Researcher: The target is a pentapeptide repeat-containing protein from Actinomycetes: MIDLPGATRKSFAGLDLRHATLDRRFFKLCDFRGADLRGASLRGVSFGGCDLREADLRDTDLSYATFGPVRTHDPSFGRTDVTGALWQGAVLRGVTAEDVVGWPHEAAM

The starting antibody Fv, numbered sequentially along each chain, is: VH: QVQLVQSGAEVKKPGSSVKVSCKASGGSFSDSAIIWVRQAPGQGLEWMGRIYPKNGNTNYAQKFQGRVTITADKSTTTAYMELSSLRSEDTAVYYCARPNLKSDHLAFEDWGQGTLVTVSS VL: DIQMTQSPSTLSASVGDRVTITCRASQSIDDNLAWYQQKPGKAPKLLIYKASNLESGVPSRFSGSGSGTEFTLTISSLQPDDFATYYCQQALSYPRTFGQGTKLEIK

Computed backbone of the complex, before any changes:
Amino acid sequence: MIDLPGATRKSFAGLDLRHATLDRRFFKLCDFRGADLRGASLRGVSFGGCDLREADLRDTDLSYATFGPVRTHDPSFGRTDVTGALWQGAVLRGVTAEDVVGWPHEAAM
Amino acid sequence: QVQLVQSGAEVKKPGSSVKVSCKASGGSFSDSAIIWVRQAPGQGLEWMGRIYPKNGNTNYAQKFQGRVTITADKSTTTAYMELSSLRSEDTAVYYCARPNLKSDHLAFEDWGQGTLVTVSS
Amino acid sequence: DIQMTQSPSTLSASVGDRVTITCRASQSIDDNLAWYQQKPGKAPKLLIYKASNLESGVPSRFSGSGSGTEFTLTISSLQPDDFATYYCQQALSYPRTFGQGTKLEIK
Repeated sequence: MIDLPGATRKSFAGLDLRHATLDRRFFKLCDFRGADLRGASLRGVSFGGCDLREADLRDTDLSYATFGPVRTHDPSFGRTDVTGALWQGAVLRGVTAEDVVGWPHEAAM
Repeated sequence: QVQLVQSGAEVKKPGSSVKVSCKASGGSFSDSAIIWVRQAPGQGLEWMGRIYPKNGNTNYAQKFQGRVTITADKSTTTAYMELSSLRSEDTAVYYCARPNLKSDHLAFEDWGQGTLVTVSS
Repeated sequence: DIQMTQSPSTLSASVGDRVTITCRASQSIDDNLAWYQQKPGKAPKLLIYKASNLESGVPSRFSGSGSGTEFTLTISSLQPDDFATYYCQQALSYPRTFGQGTKLEIK
């Protein structure tokens, strides 16, 4: 529960992942809707095409994390979606965000 | 169709607390956040906070931080909003609402009928 | 926080009129804009989500447009049932924020 391997097309929706260590894990097309990730270590994690809507990313270390699409036939499918996520206290040094749905302008700063 | 049914109107004295319930029926309780919004007489809508019932995760508006507590009971599919240290400006209709995370939007599809809380000495 | 500003605050119109209500966000919200209708003594009712999509059961005389920071709600032929207050809301991030409302009065 606290330490997750990388995954493809797996659901972590609504899980309590507070203080988890997910450093450098790769998640492709995974469902993190409403997941509680507060205080998690996410250094260098990759979110490719993941659903992070309503996820709680407060006080995470997201240094060098990547949020981006995965290549699909449908351009509206395969984008990472962070709409409604919570970001307060997240460390965003070196984060790459490409073609992300719902990216807040404050997180880009 | 989801229905959100709220507890009845309350009259409270300054300095006391109120706890409003919001029971979800006819749909899933765990699929989305439950949102609390209030509306003072003749005024607009003001977001207070939200809970994600599956894990109990909350987020509150800064204005209410320290005075509001939102909880959920999955076994009864009921969310609660408790507001403490009441003052006359807390007189309002309190609504629960929820988005539908299965759709591609986070607008509030379902609303409770509202609970009038009157704070008077 | 993302501030939402509506105009006008009050609008008087006759049955059959075309009416337009505008909403401006203090920063881009892409298409994450909702419109709600509220009648006196009732809870708000969702009309439009994602700027332009009609919620199920909403009459086709309602339409929404816009993206980024500028949005409009249009009622193509005003009906007596449309007398209400209308609110826009950004649905991008928390805290969710609402416009101050537009009261539509029928002459």

All structures and binding effects here come from computation, not measurement.

What does heavy S103->T do in CDR-H3?

Modeller: Predicted affinity is essentially unchanged. The hydrogen bond to target R53 comes from the backbone at this position, so threonine makes it just as serine does. Nearby, heavy L101 stops resting against target E54. The starting sequence remains the working design.

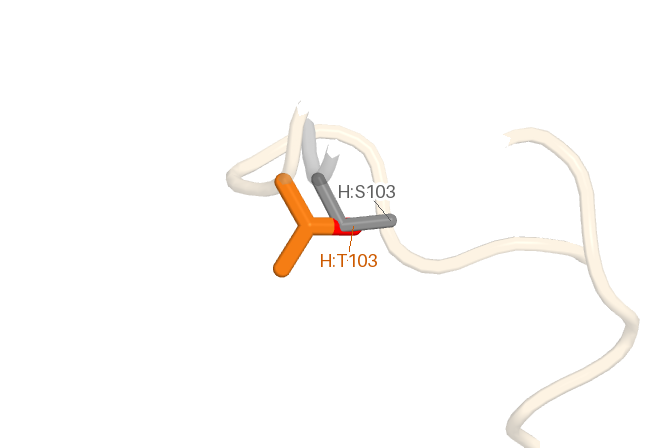
Heavy S103->T, with the old side chain gray and the new one orange; target residues, blue in the close-ups, are too distant to appear here. Here and below, any dashes link polar atoms that lie close in one sampled model; the text follows the consensus of the predictions, so the two can differ.

Researcher: And heavy R50->K, in CDR-H2?

Modeller: The predicted effect is negative, so arginine stays. It forms a salt bridge with target E54 and also hydrogen-bonds to that residue's backbone. Lysine keeps only the salt bridge, while light D30 gains a hydrogen bond to target H105. Charge alone apparently does not replace arginine's broader guanidinium group.

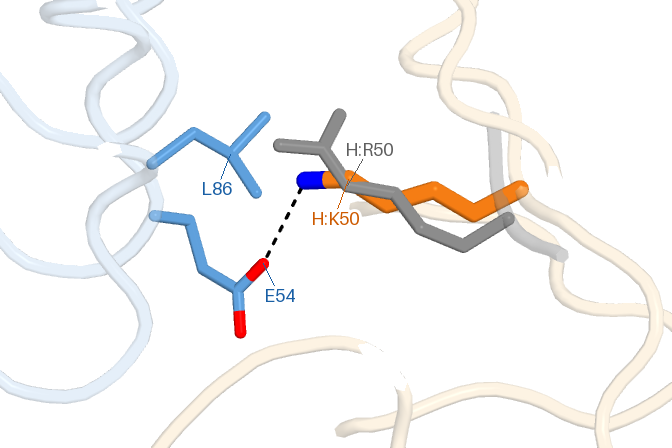
Heavy R50->K beside target E54 and L86.

Researcher: What about heavy R50->Y + heavy L106->M?

Modeller: That scores far below the working design, and no reliable binding arrangement emerges. Tyrosine removes the charge facing target E54, and methionine replaces the CDR-H3 leucine lying against target T83. The lost charge is a plausible cause, but this step cannot separate the mutations.

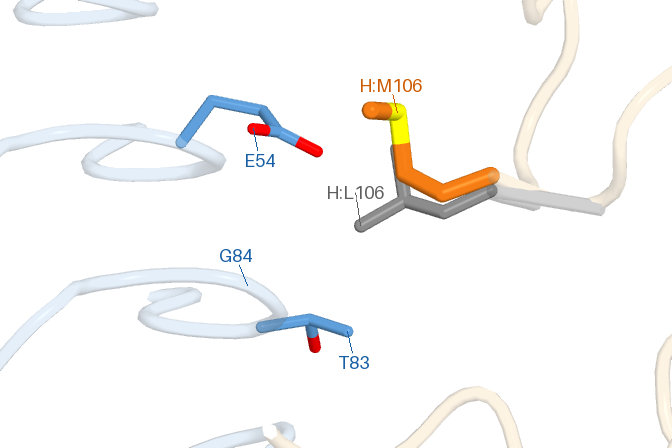
Heavy L106->M near target E54, T83 and G84, overlaid on the earlier design's pose.

Researcher: How does heavy Y52->F + heavy S103->G fare?

Modeller: Predicted affinity increases, and both mutations enter the working design. In CDR-H2, tyrosine lies against target G34, whereas phenylalanine reaches both G14 and G34. Glycines leave backbone exposed, which may suit a flat, nonpolar ring. Heavy G103 retains the backbone hydrogen bond to target R53, and light S28 gains contact with target H105. Either mutation could account for the gain.

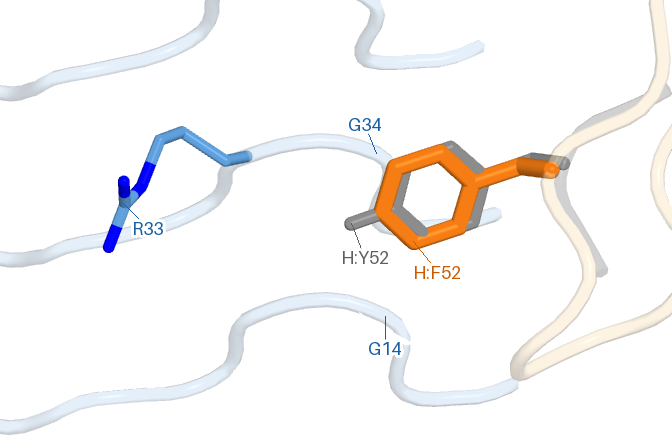
Heavy Y52->F with target G14, R33 and G34.

Researcher: What happens with light Y94->W + light R96->Y, in CDR-L3?

Modeller: The pair has a negative predicted effect and is dropped. Light Y94 hydrogen-bonds to target E54 and sits against E54, G84 and L86, while light R96 makes a salt bridge with E54. Tryptophan instead bonds to the G84 backbone and touches L86, and the new tyrosine meets G84. Neither engages E54, which probably explains the loss.

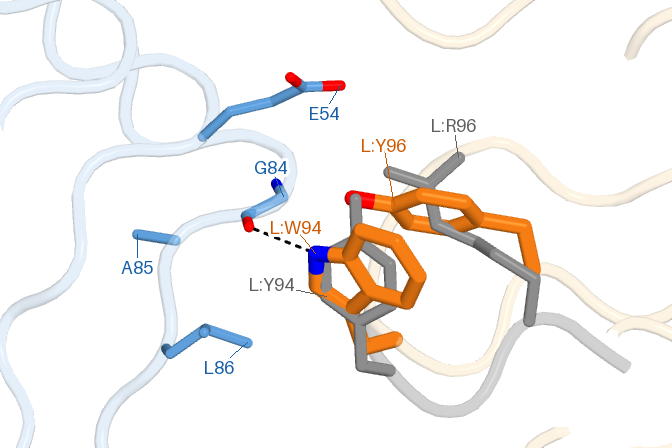
Light Y94->W + light R96->Y around target E54, G84, A85 and L86.

Researcher: And light L92->Y, in the same loop?

Modeller: It scores level with the working design and is not adopted. Tyrosine preserves leucine's main-chain hydrogen bond with target G84 and its contact with G102, then reaches H105 and bonds to the W103 backbone. Losses elsewhere may offset this, including heavy R50's bond to the E54 backbone and heavy F52's contact with G14.

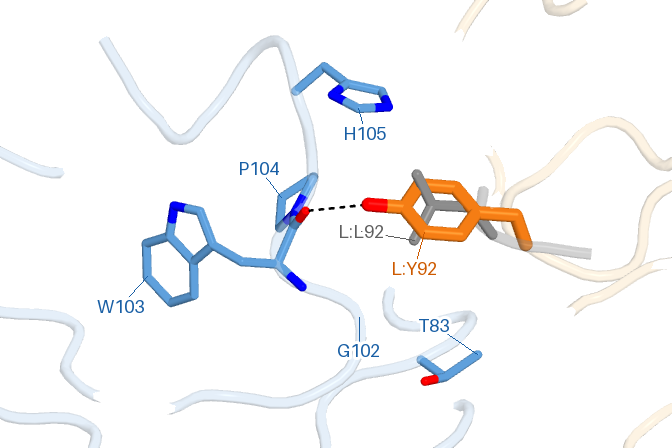
Light L92->Y beside target T83, G102, W103, P104 and H105.

Researcher: Does heavy T58->I change anything?

Modeller: The predicted effect is neutral, so threonine stays. This CDR-H2 position hydrogen-bonds to target R58 through its backbone, which isoleucine does equally well. Heavy R50's bond to the target E54 backbone disappears without evident cost.

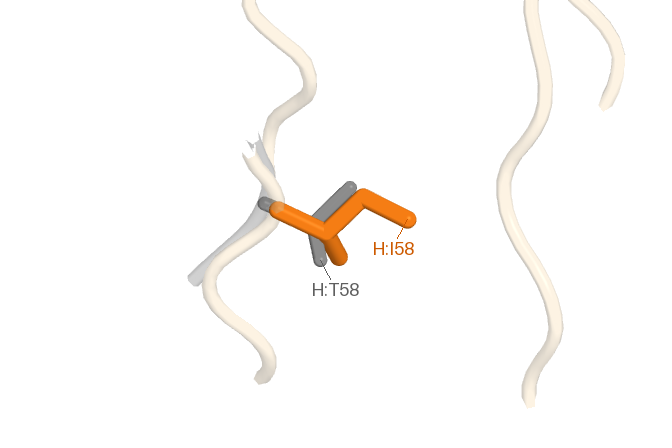
Heavy T58->I, with no target residue near enough to draw.

Researcher: What comes of heavy D104->I + light N32->R?

Modeller: Predicted affinity decreases sharply, leaving no dependable model of the complex. Beforehand, heavy D104 in CDR-H3 only grazes target R53, and light N32 in CDR-L1 only grazes T83. Removing a negative charge near arginine could hurt, as could fitting a long side chain into little space, but those faint contacts don't settle the cause.

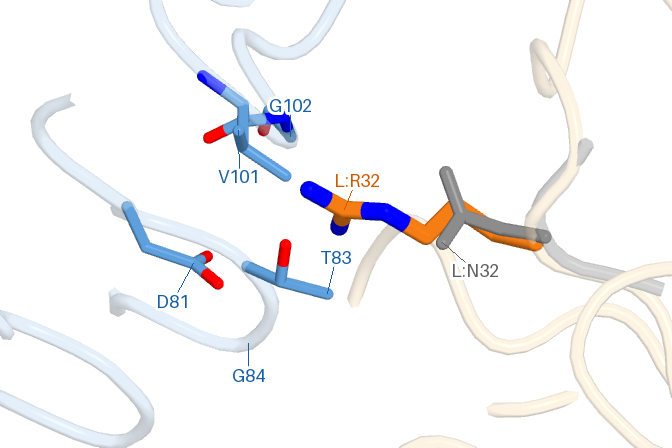
Light N32->R near target D81, T83, G84, V101 and G102, overlaid on the earlier design's pose.

Researcher: How about heavy L106->F + light Y94->D?

Modeller: The predicted effect is strongly negative. Phenylalanine lies against target R53 and E54 in place of leucine's T83. Aspartate gives up tyrosine's hold on E54 and G84 and merely brushes L86. Heavy R50 also loses its bonds to E54, and heavy L101 its backbone bond to R53. A carboxylate near E54 may be repelled, though the bulky ring could also disturb the site.

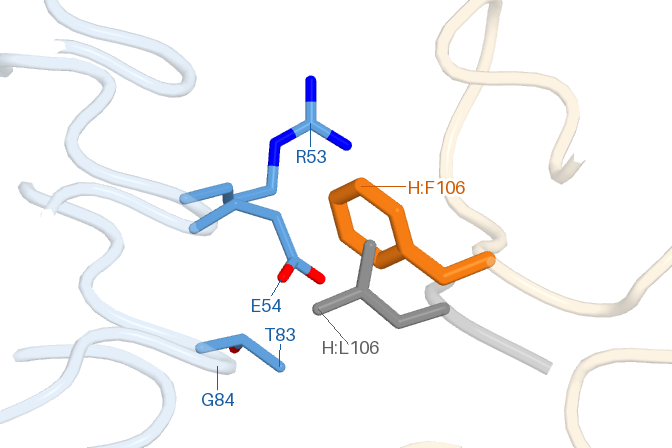
Heavy L106->F among target R53, E54, T83 and G84.

Researcher: And heavy N57->L + heavy L101->P?

Modeller: This variant scores well below the working design, with its placement on the target uncertain. Heavy N57 in CDR-H2 hydrogen-bonds to target D36 and D56, which a leucine side chain cannot do. Heavy L101 bonds through its backbone to target R33 and R53, and proline may bend that backbone out of position. Either could be responsible.

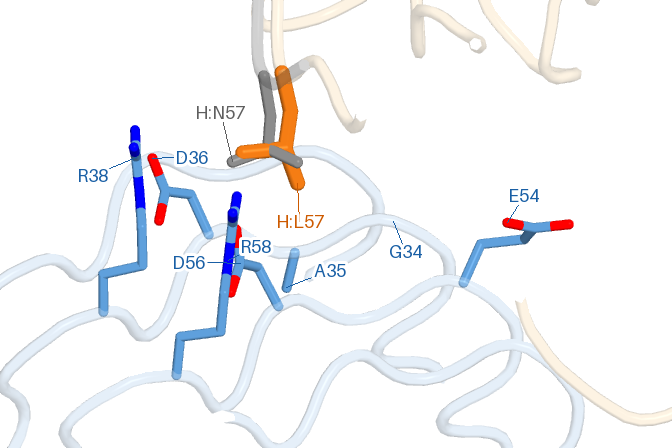
Heavy N57->L with target G34, A35, D36, R38, E54, D56 and R58.

Researcher: What does heavy R50->L + heavy N59->M give?

Modeller: A large decrease in predicted affinity, and no trustworthy bound structure. Heavy N59 in CDR-H2 rests on target L86, so methionine is chemically reasonable there. Leucine, however, puts a nonpolar group where arginine pairs with target E54. That is the likelier problem, although methionine's effect isn't isolated.

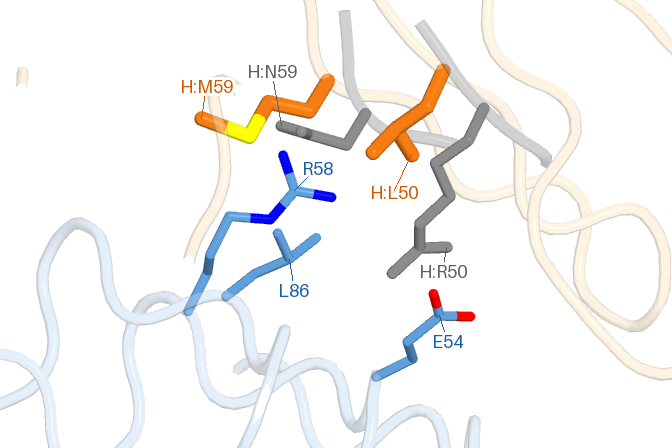
Heavy R50->L + heavy N59->M near target E54, R58 and L86.

Researcher: What about light Y94->S alone?

Modeller: Predicted affinity holds about steady, and tyrosine is retained. Serine loses the hydrogen bond to target E54 and the packing around it, keeping just a faint touch on L86. Heavy F52 trades contact with target G14 for E54. The tyrosine thus seems dispensable, which suggests that the earlier losses involving it owe more to the replacement chosen or the accompanying mutation.

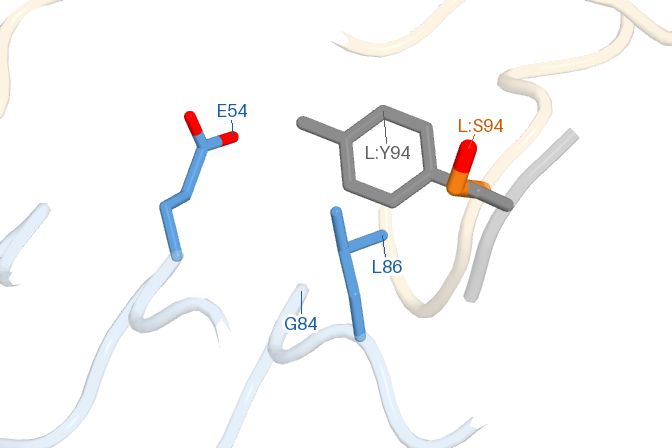
Light Y94->S beside target E54, G84 and L86.

Researcher: And heavy L106->V?

Modeller: It scores about the same, so leucine remains. Valine preserves the contact with target T83 and adds one with R53. A smaller aliphatic side chain appears to serve equally well here.

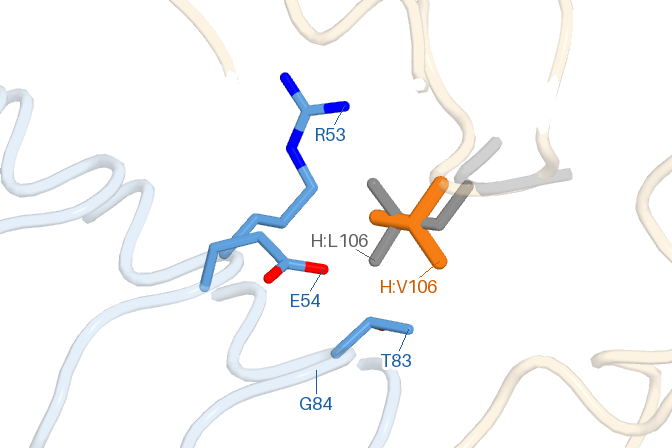
Heavy L106->V with target R53, E54, T83 and G84.

Researcher: How does heavy R50->V + heavy L101->Y do?

Modeller: Its predicted effect is heavily negative, and the complex cannot be placed with confidence. Valine cannot pair with target E54, and tyrosine adds bulk where heavy L101 sits by R33, R53 and E54. Every uncharged replacement of heavy R50 so far fares badly, but each comes with a second mutation.

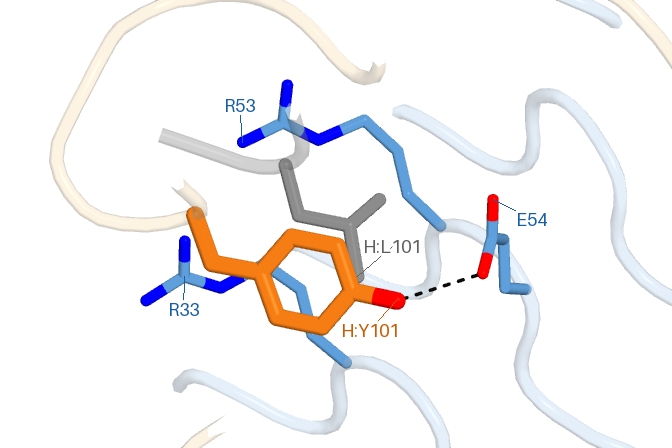
Heavy L101->Y near target R33, R53 and E54.

Researcher: What about light D30->N + light L92->Y?

Modeller: Together they score above the working design and are carried forward. In CDR-L1, aspartate hydrogen-bonds to target H105, while asparagine only skims G102. Tyrosine keeps the G84 and G102 contacts and again bonds to the W103 backbone. Since light L92->Y alone is neutral, the gain seems to need light D30->N, by itself or in combination. Perhaps shedding a negative charge suits this acid-rich target. Heavy R50 loses both its backbone bond and its salt bridge to E54, so the contacts don't fully explain the gain.

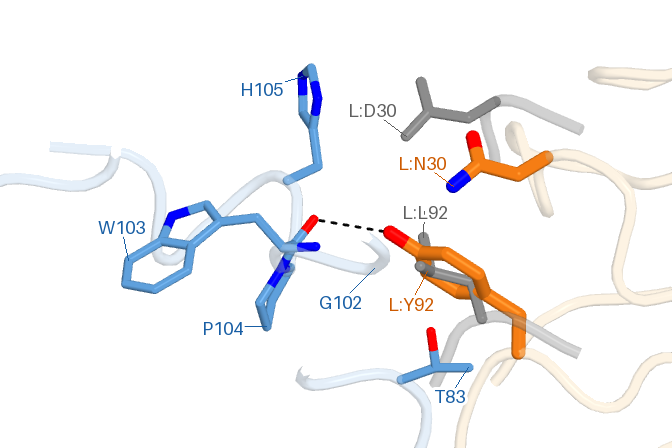
Light D30->N + light L92->Y by target T83, G102, W103, P104 and H105.

Researcher: And heavy G103->Q + light Y94->R?

Modeller: Predicted affinity decreases steeply, and no convincing complex forms in the model. Glutamine may restrict the loop where glycine's backbone bonds to target R53. Arginine replaces the tyrosine touching target E54 and L86. Although its charge complements E54, it could crowd light R96 and heavy R50 or be repelled by target R58. The individual effects remain unresolved.

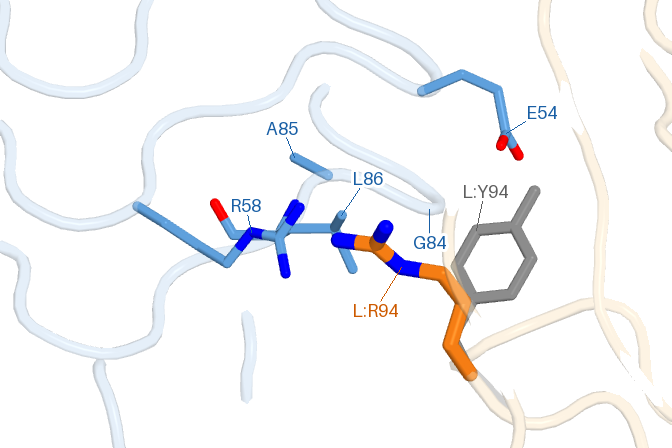
Light Y94->R near target E54, R58, G84, A85 and L86, overlaid on the earlier design's pose.

Researcher: What does heavy P99->G do, at the base of CDR-H3?

Modeller: The predicted effect is positive, and it joins the working design. Neither proline nor glycine makes lasting contact with the target. However, heavy D104 gains a backbone hydrogen bond to target R53, and light Y94 regains contact with G84. Removing proline's rigid ring probably lets the loop settle more favorably.

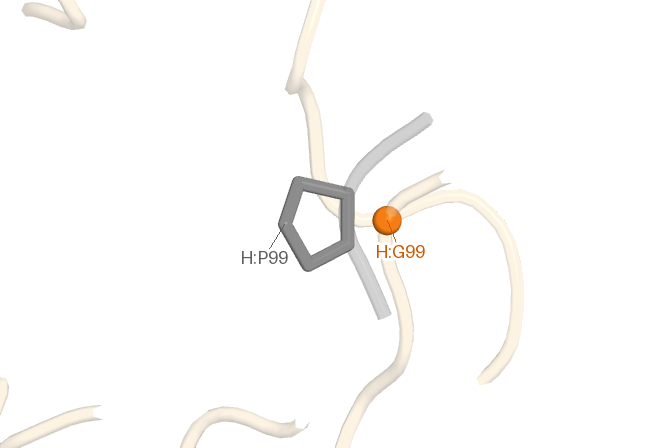
Heavy P99->G, with no target residue within drawing range.

Researcher: Which design is best overall?

Modeller: The one carrying heavy Y52->F + heavy P99->G + heavy S103->G + light D30->N + light L92->Y. It scores far above the start, with a confidently predicted interface. Its sequence is: VH: QVQLVQSGAEVKKPGSSVKVSCKASGGSFSDSAIIWVRQAPGQGLEWMGRIFPKNGNTNYAQKFQGRVTITADKSTTTAYMELSSLRSEDTAVYYCARGNLKGDHLAFEDWGQGTLVTVSS VL: DIQMTQSPSTLSASVGDRVTITCRASQSINDNLAWYQQKPGKAPKLLIYKASNLESGVPSRFSGSGSGTEFTLTISSLQPDDFATYYCQQAYSYPRTFGQGTKLEIK

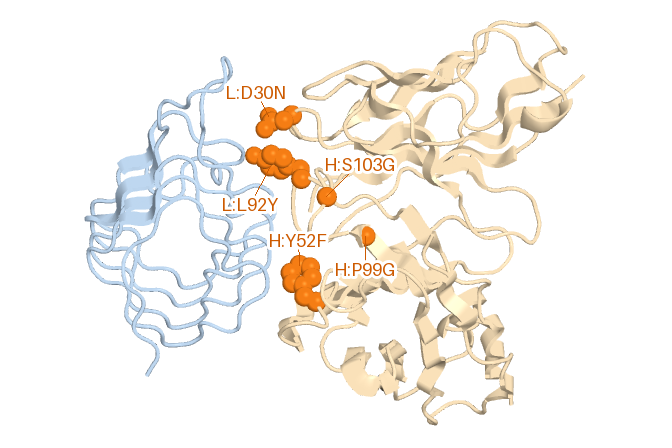
The final complex, with the target pale blue, the binder pale orange and side chains that differ from the start as orange spheres.

Researcher: So what does this target want from a binder?

Modeller: The predictions favor surrounding target E54 with a positive partner, light R96, and with packing from heavy F52, L101 and L106. Light Y94 adds a hydrogen bond, though serine is tolerated there. Arginine is also preferred at heavy 50, even though its salt bridge is absent from the final model.

In CDR-H2, the favored design has an aromatic ring at heavy 52 over target G34, a hydrogen-bonding amide at heavy 57 for D36 and D56, and heavy K54 and N55 bonding to exposed target backbone. CDR-H3 binds target R33 and R53 through its own backbone, and does best with glycine at heavy 99 and 103 and a modest aliphatic residue at 106. On the light chain, Y92 against target G84 and G102 is favored together with a neutral N30.

The predictions argue against stripping positive charge from around target E54. With less certainty, because these mutations come in pairs, they also disfavor a charge at light 94, arginine at light 32, proline or tyrosine at heavy 101, and nonpolar replacements for heavy N57 or D104.